Our target is the addiction module toxin RelE from Alphaproteobacteria, and the sequence may cover just one domain of it. The site is a mostly helical face with a strand alongside, where small and hydrophobic side chains lie among charged ones. Our binder is a nanobody, numbered sequentially along its chain rather than by an antibody scheme. All structures and binding outcomes here are computed predictions, with no affinity measurements behind them.

Here is the target: MPEVVFGPAARVEIAEAAAWYEARRAGLGEAFVAEIDHIVGRMKSNSRQFPVLHRGIRRALLRHFPYGLFFLIHPDVIHVLACFHSSRDPRGWRERG

And here is the starting nanobody, our first lead: QVQLVESGGGVVQPGRSLRLSCAASGSISSLKILGWYRQAPGKQRELVASIYSGEGSTNYADSVKGRFTISRDNSKNTMYLQMNSLKPEDTAVYYCYAQTELTPSPNGIKIRLYWGQGTQVTVSS

In silico complex, binder last:
């Protein structure tokens, strides 16, 4: 099972989104992170189920939140580069690959 | 478990200053992001300022940049919001919040979020 590692930019993006959702309703930020946790499990099981969008970078969409996780697959590591709102300019994560 | 207690709110005239404090207690060693949100009557809660405990980097809402300053005193486990040049639109309940770092879980990651009870700031002539 590959290790999943979150880059510093992705960590900030997840943390800020979680805080934003929690401010709207108690427990919603925790639900946001729980969905990311579920996706990480799917990445570990079969990372190639997620489509490649740009130069090897794949996107996993959250089911209940308008966000995607963007990641690269390396031999022993899955590197999560970004966690972007669906309406955000994709150039931001494409430059991290 | 983390508890956050705000203080320092009050009623002030436009142009004046206030300093808010947020005292943290409990299992606070895991906290990595601290900050302030506010909620004005009839509006959604919005981020005001945040600070990372490690490097101390800060974020501010555009509406408060240059007027508000967030800081932290680790020896007292207390975070501050210095609010200068206050305006009527700054009137709101201010909430302290704290967030743990992302930590590994069996399937991925987790965080915990904590909120204070809020302190009222009213700016009126």
């Amino acid at each position: 099972m590959p290790e999943v590692v979150f880059g510093p930019a992705a960590r900030v993006e997840i943390a800020e989104a979680a805080a934003w959702y929690e401010a709207r309703r108690a427990g919603l930020g925790e639900a946001f992170v729980a969905e990311i946790d579920h996706i990480v499990g799917r990445m570990k099981s079969n990372s190639r189920q997620f489509p490649v969008l740009h130069r090897g970078i794949r996107r996993a969409l959250l089911r209940h939140f308008p966000y995607g996780l963007f990641f690269l697959i390396h031999p022993d590591v899955i590197h999560v580069l970004a966690c972007f709102h669906s309406s955000r300019d994709p150039r931001g994560w494409r430059e991290r690959g | 478990q983390v508890q956050l207690v705000e203080s320092g709110g009050g009623v002030v005239q436009p142009g004046r200053s206030l300093r808010l404090s947020c005292a943290a207690s409990g299992s606070i060693s895991s906290l990595k992001i601290l900050g302030w949100y506010r909620q004005a009557p009839g509006k959604q809660r919005e981020l005001v300022a945040s600070i990372y405990s490690g490097e101390g980097s800060t974020n501010y809402a555009d509406s408060v940049k240059g007027r508000f300053t967030i800081s932290r005193d680790n020896s007292k486990n207390t975070m501050y919001l210095q609010m200068n040049s206050l305006k009527p639109e700054d009137t709101a309940v201010y909430y302290c919040y704290a967030q743990t770092e992302l930590t590994p879980s069996p399937n991925g990651i987790k965080i915990r979020l904590y909120w204070g009870q809020g302190t009222q700031v009213t700016v009126s002539s």

At the outset, the nanobody's CDR3 loop runs from the target's Arg11 and Ile14 across Phe6, Val33 and Asp37 to Glu22. CDR2 reaches the target's Val12 and Glu16, while framework residues cover its Ala19 and Ala23. We compare each mutant with the current lead.

We begin in CDR3 with Ser105Leu, Ile109Lys and Lys110Tyr, and the predicted effect is negative. In the lead, Ser105 hydrogen-bonds to the target's Asp37, Ile109 rests against its Phe6, Val33 and Ile36, and Lys110 grazes its Val33. The mutant cannot be placed reliably. A charge on that hydrophobic patch is a plausible cause, but we cannot separate the three substitutions.

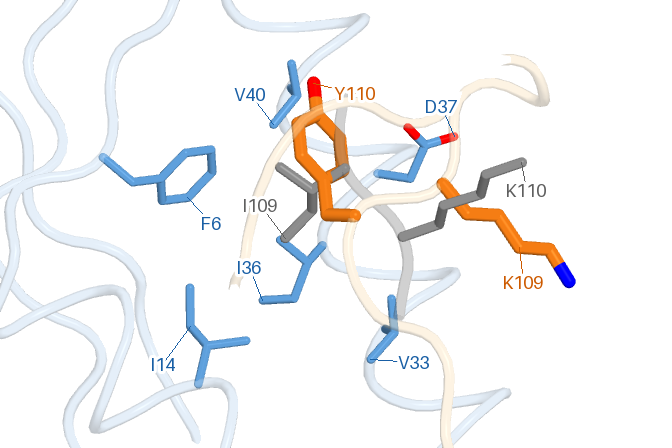
Ile109Lys and Lys110Tyr near the target's Phe6, Val33, Ile36 and Asp37, with old side chains gray, new ones orange and target residues blue. Dashes in these pictures mark polar contacts in a single prediction; the description keeps to bonds found in a majority of the models.

Tyr52Ser, in CDR2, leaves predicted binding about the same. The tyrosine lies against the target's Val12, whereas the small serine makes no lasting contact. Framework Arg45 also lets go of the target's Ala23. Apparently neither contact matters much in this design, and we keep the lead.

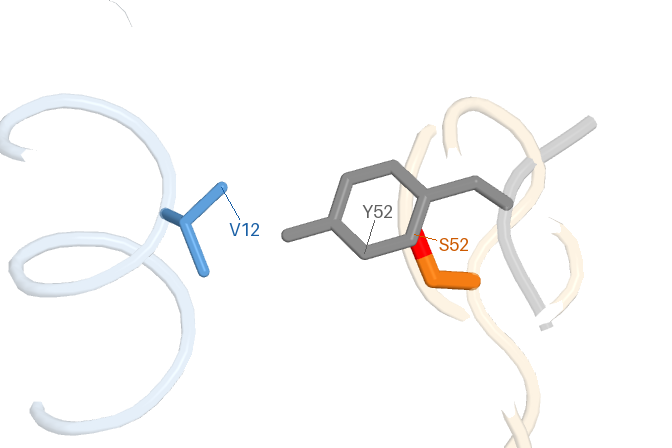
Tyr52Ser beside the target's Val12.

With Leu102Ile, Ser105Asp and Lys110His in CDR3, the nanobody is predicted to bind more weakly. Leu102 had nestled against the target's Arg11 and Ile14, and Ser105 had bonded to its Asp37. An aspartate there could repel Asp37, and isoleucine's earlier branching could alter the fit. With no dependable model of the complex, both remain guesses.

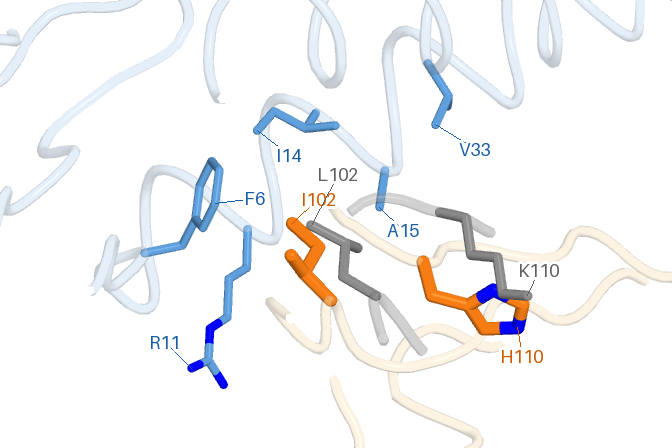
Leu102Ile and Lys110His near the target's Phe6, Arg11, Ile14 and Val33.

Next come Tyr52Gly, Asn107His and Gly108Tyr, whose predicted effect is negative. In the lead's CDR3, Asn107 skims the target around Asp37 and Val40, and the Gly108 backbone hydrogen-bonds to Asp37. The mutant's placement is uncertain. Two rings might crowd this stretch, or glycine might loosen CDR2, but we cannot tell which, if either.

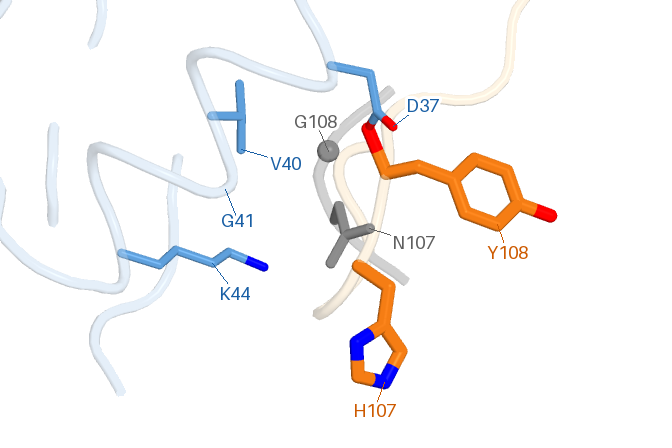
Asn107His and Gly108Tyr near the target's Asp37, Val40, Gly41 and Lys44.

Now take Ile109Leu alone, which is predicted to bind more tightly. Leucine keeps the contacts with the target's Phe6, Val33 and Ile36 and the backbone hydrogen bond to Asp37, and also leans against Asp37. The binder's Ile111 and Leu113 newly reach the target's Ala15 and Ala19, respectively. Moving the branch point outward seems to seat the loop better. This becomes the current lead.

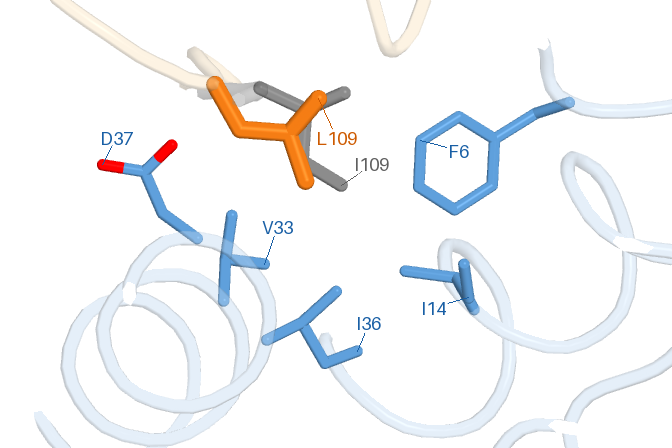
Ile109Leu among the target's Phe6, Ile14, Val33, Ile36 and Asp37.

For Gly54Glu together with Gly108Arg, the predicted effect is positive. Position 54, in CDR2, stays clear of the target before and after. Gly108 only brushes the target's Asp37 in the current lead, but arginine lies against it and forms a salt bridge. The binder's Ser105 also picks up the target's Glu3. The charge pair is the likelier explanation, though it is not tested alone, and we carry both substitutions forward.

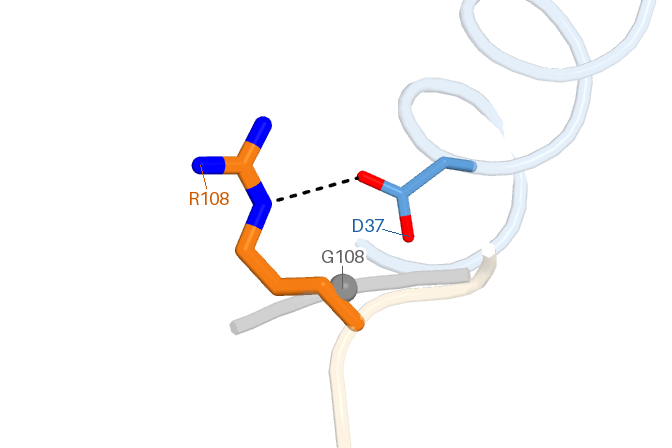
Gly108Arg beside the target's Asp37.

Leu113Phe, toward the end of CDR3, is predicted to tighten binding. Leucine touches the target's Ala19, Glu22 and Gly29, and phenylalanine adds Ala18 and Glu30. Alanine and glycine leave shallow spaces on a helical surface, which a flat ring probably covers better. The binder's Tyr52, Gln99 and Ser105 each lose a contact, yet this mutant takes over as the current lead.

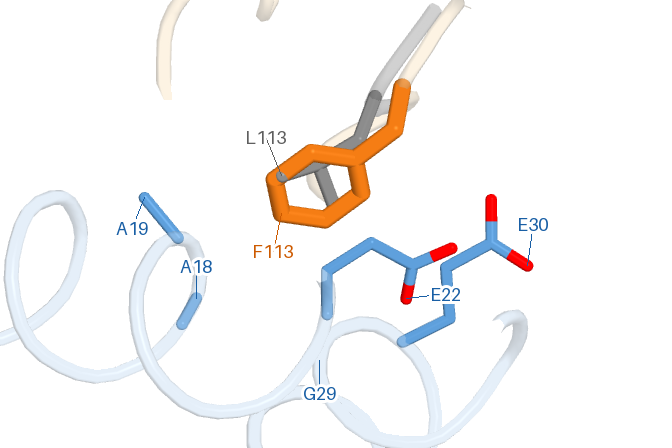
Leu113Phe against the target's Ala18, Ala19, Glu22, Gly29 and Glu30.

Back in CDR2, Thr58Ile makes no real difference to the prediction. Neither threonine nor isoleucine holds a contact with the target, so the added hydrophobic surface appears to have no partner. Threonine stays.

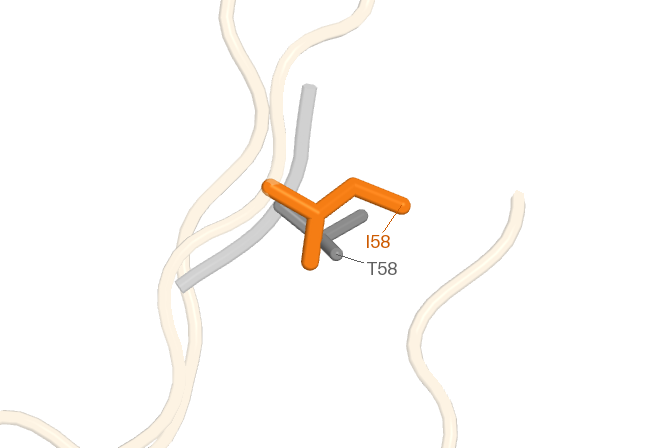
Thr58Ile, with no target residue close enough to show.

The CDR3 mutant with Leu109Gln, Arg112Asn and Phe113Tyr is predicted to bind far more weakly, and it yields no trustworthy complex. It puts a polar amide where Leu109 meets the target's hydrophobic patch, and a hydroxyl on the ring covering the target's Ala18 and Gly29. Arg112 had only grazed the target's Glu30. Either new polar group could be costly to bury, but the blame cannot be assigned.

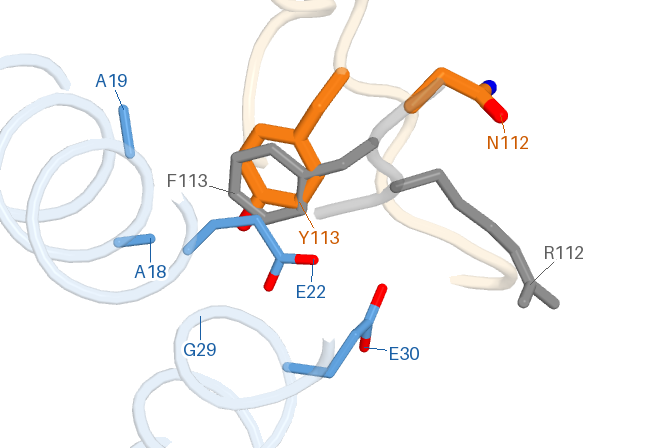
Phe113Tyr and Arg112Asn near the target's Ala18, Ala19, Glu22, Gly29 and Glu30.

Leu109Lys on its own has a strongly negative predicted effect. Lysine gives up leucine's hold on the target's Phe6, Val33, Ile36 and Asp37, and the nanobody shifts. Its Arg108 loses the salt bridge, and its Leu102 and Ile111 lose contacts, while framework residues gain some around the target's Ala19, Ala23 and Arg24. Even with an aspartate nearby, this spot seems to need a hydrophobic side chain. We keep leucine.

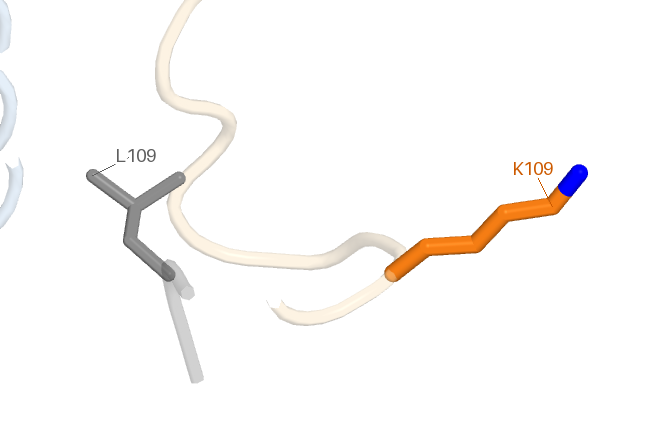
Leu109Lys, with the old binder overlaid on the new pose and no target residue close enough to show.

Combine Ile33Leu, Asn107Gly and Arg112Asp, and the nanobody is predicted to bind far more tightly. In CDR1, Leu33 reaches the target's Ala15 and Glu16, where isoleucine had no stable contact. Gly107 gains a backbone hydrogen bond to the target's Asp37, perhaps because glycine lets the loop turn more freely. Asp112 drops arginine's faint contact with the target's Glu30.

Elsewhere, the binder's Tyr52 settles on the target's Val12 and Ala15, and its Tyr97 on Ala19, while a few contacts go, including the Arg108 salt bridge. No single substitution can take the credit, and all three enter the current lead.

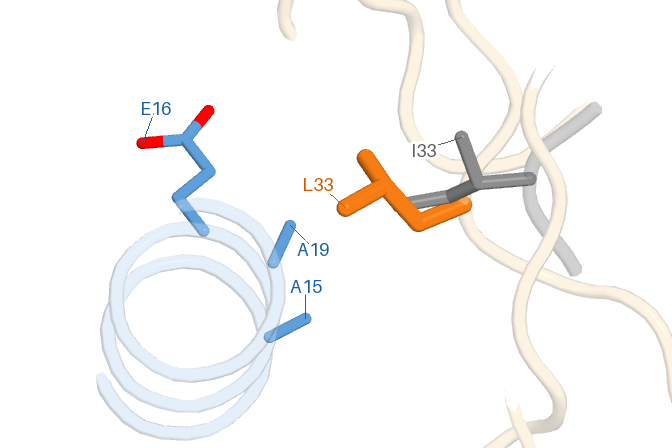
Ile33Leu near the target's Ala15, Glu16 and Ala19.

In CDR2, Tyr52Val with Ser57Leu is predicted to bind about as well as the lead. Tyrosine spans the target's Arg11, Val12 and Ala15, while valine keeps only Val12, which position 57 merely brushes either way. The binder's Pro106, Gly107 and Arg108 lose contacts with the target's Val40 and Asp37. New contacts from the binder's Lys32, Leu33 and Gln99 may compensate. The lead stands.

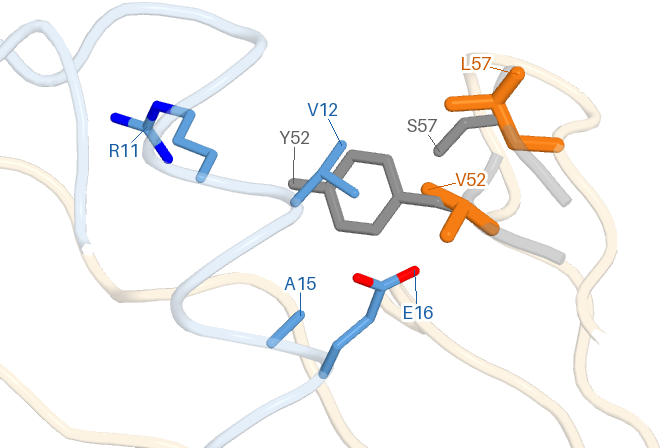
Tyr52Val and Ser57Leu near the target's Arg11, Val12, Ala15 and Glu16.

The predicted effect of Ser53Ile is negative. This CDR2 position has no lasting target contact with either side chain, but the binder's Leu33 and Tyr52 both come away from the target's Ala15. The bulkier, branched residue may act indirectly by displacing them, so we retain serine.

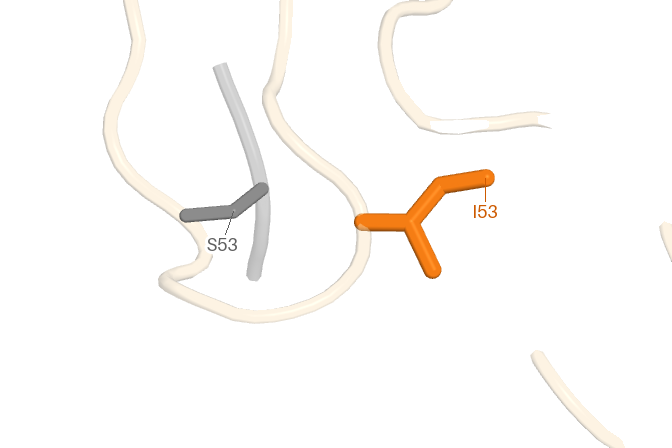
Ser53Ile, with no target residue near enough to draw.

With Leu109Asn, predicted binding is far weaker. In the current lead, leucine presses on the target's Phe6 and Asp37 and bonds to Asp37 through its backbone. Asparagine only skims Asp37, and the binder's Leu102, Pro106 and Gly107 lose contacts too. Asparagine branches like leucine and is uncharged, so its polarity is probably what this patch rejects.

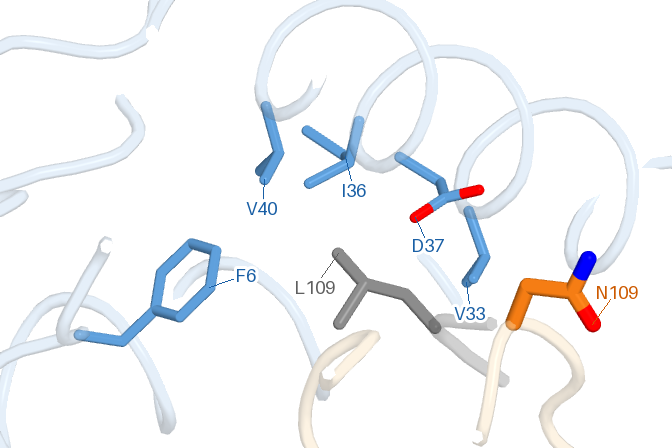
Leu109Asn near the target's Phe6, Val33, Ile36, Asp37 and Val40.

Thr103Ala, in CDR3, is essentially neutral in the prediction. Neither side chain engages the target. The binder's Leu109 gains the target's Val40, while Pro106 loses it and Gly107 and Arg108 lose their backbone bonds to Asp37. The loop tip seems able to rearrange at little cost, and the lead is unchanged.

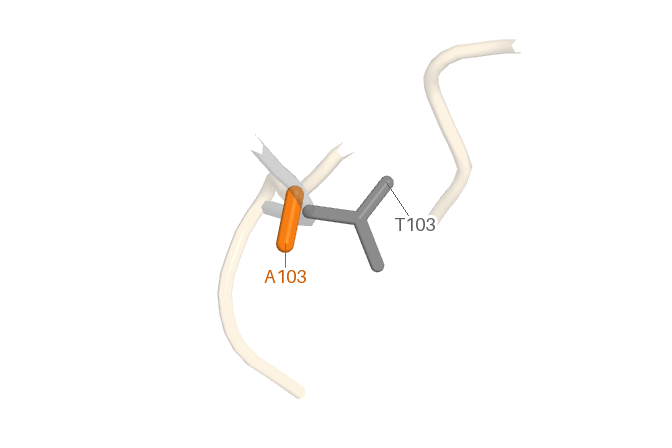
Thr103Ala, with no target residue within drawing range.

Pairing Tyr52Val with Ile111Met gives a mutant predicted to bind more weakly. Valine again keeps only the target's Val12, and methionine adds the target's Ala15 to isoleucine's contact with Val33. The same loop-tip contacts disappear, but neutral mutants lose those too, so the contacts do not explain the decline. Since Val52 was tolerated in another pairing, the flexible methionine is a suspect, though an unproven one.

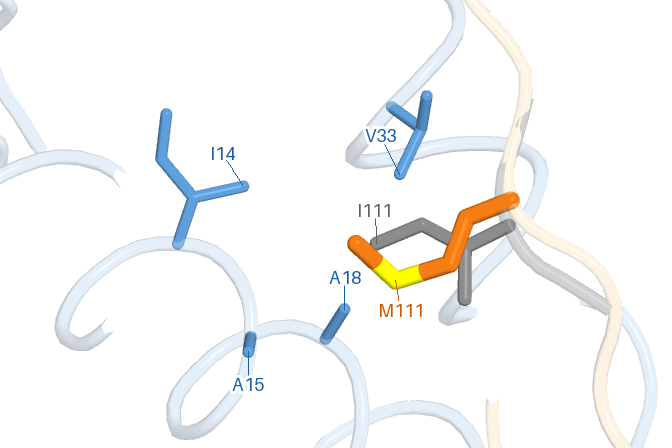
Ile111Met near the target's Ile14, Ala15, Ala18 and Val33.

For Tyr52Val, Glu101Gln and Lys110Arg, the predicted effect is negative. Valine again covers less than tyrosine, and position 110 just grazes the target's Val33 either way. In CDR3, Glu101 forms a salt bridge with the target's Arg11, which neutral glutamine hardly reaches. Losing that charge pair is the most plausible cause, although it is not isolated.

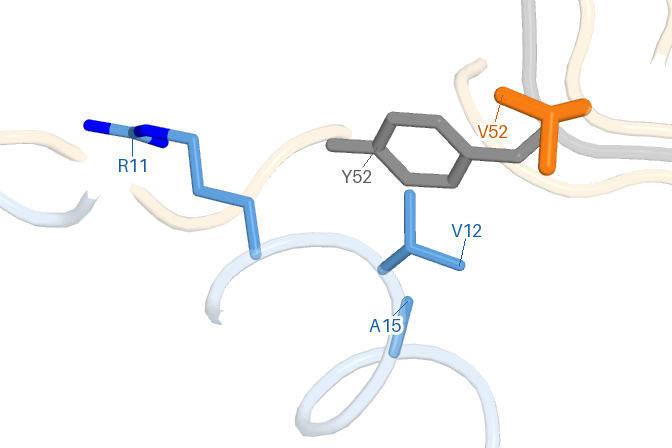
Tyr52Val near the target's Arg11, Val12 and Ala15.

The best design overall therefore carries Ile33Leu, Gly54Glu, Asn107Gly, Gly108Arg, Ile109Leu, Arg112Asp and Leu113Phe. It is predicted to bind far more tightly than the starting nanobody, with a confidently modelled interface.

Its sequence is: QVQLVESGGGVVQPGRSLRLSCAASGSISSLKLLGWYRQAPGKQRELVASIYSEEGSTNYADSVKGRFTISRDNSKNTMYLQMNSLKPEDTAVYYCYAQTELTPSPGRLKIDFYWGQGTQVTVSS

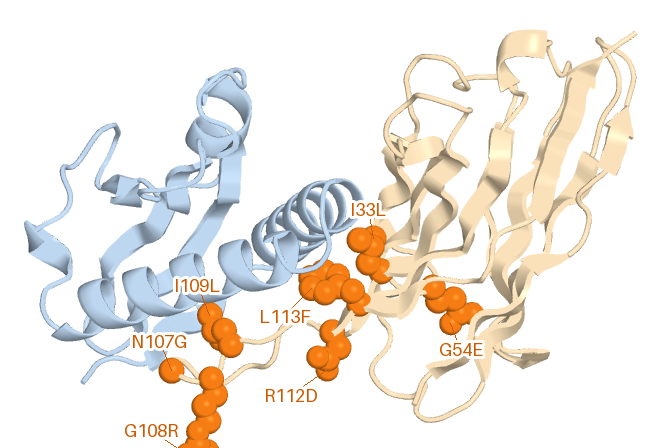
The final complex, with the target pale blue, the binder pale orange and side chains that differ from the start as orange spheres.

So what does this target want from a binder? The predictions most clearly favor a hydrophobic side chain at binder position 109, with leucine the best of those tried, lying against the target's Phe6 while its backbone bonds to Asp37. They also favor phenylalanine at 113, over the target's Ala18, Glu22 and Gly29.

With less certainty, because the evidence comes from combined substitutions, they favor leucine at 33 against the target's Ala15 and Glu16, glycine and arginine at 107 and 108 beside its Asp37, and glutamate at 101 opposite its Arg11. The binder's Leu102 and Ile111 supply further hydrophobic contact and are best left in place.

Above all, the predictions argue against charged or polar side chains at 109, and they also disfavor isoleucine's bulk at 53. The binder's Tyr52 can shrink in some settings, and the changes tried at 58 and 103, which do not touch the target, bring no predicted gain.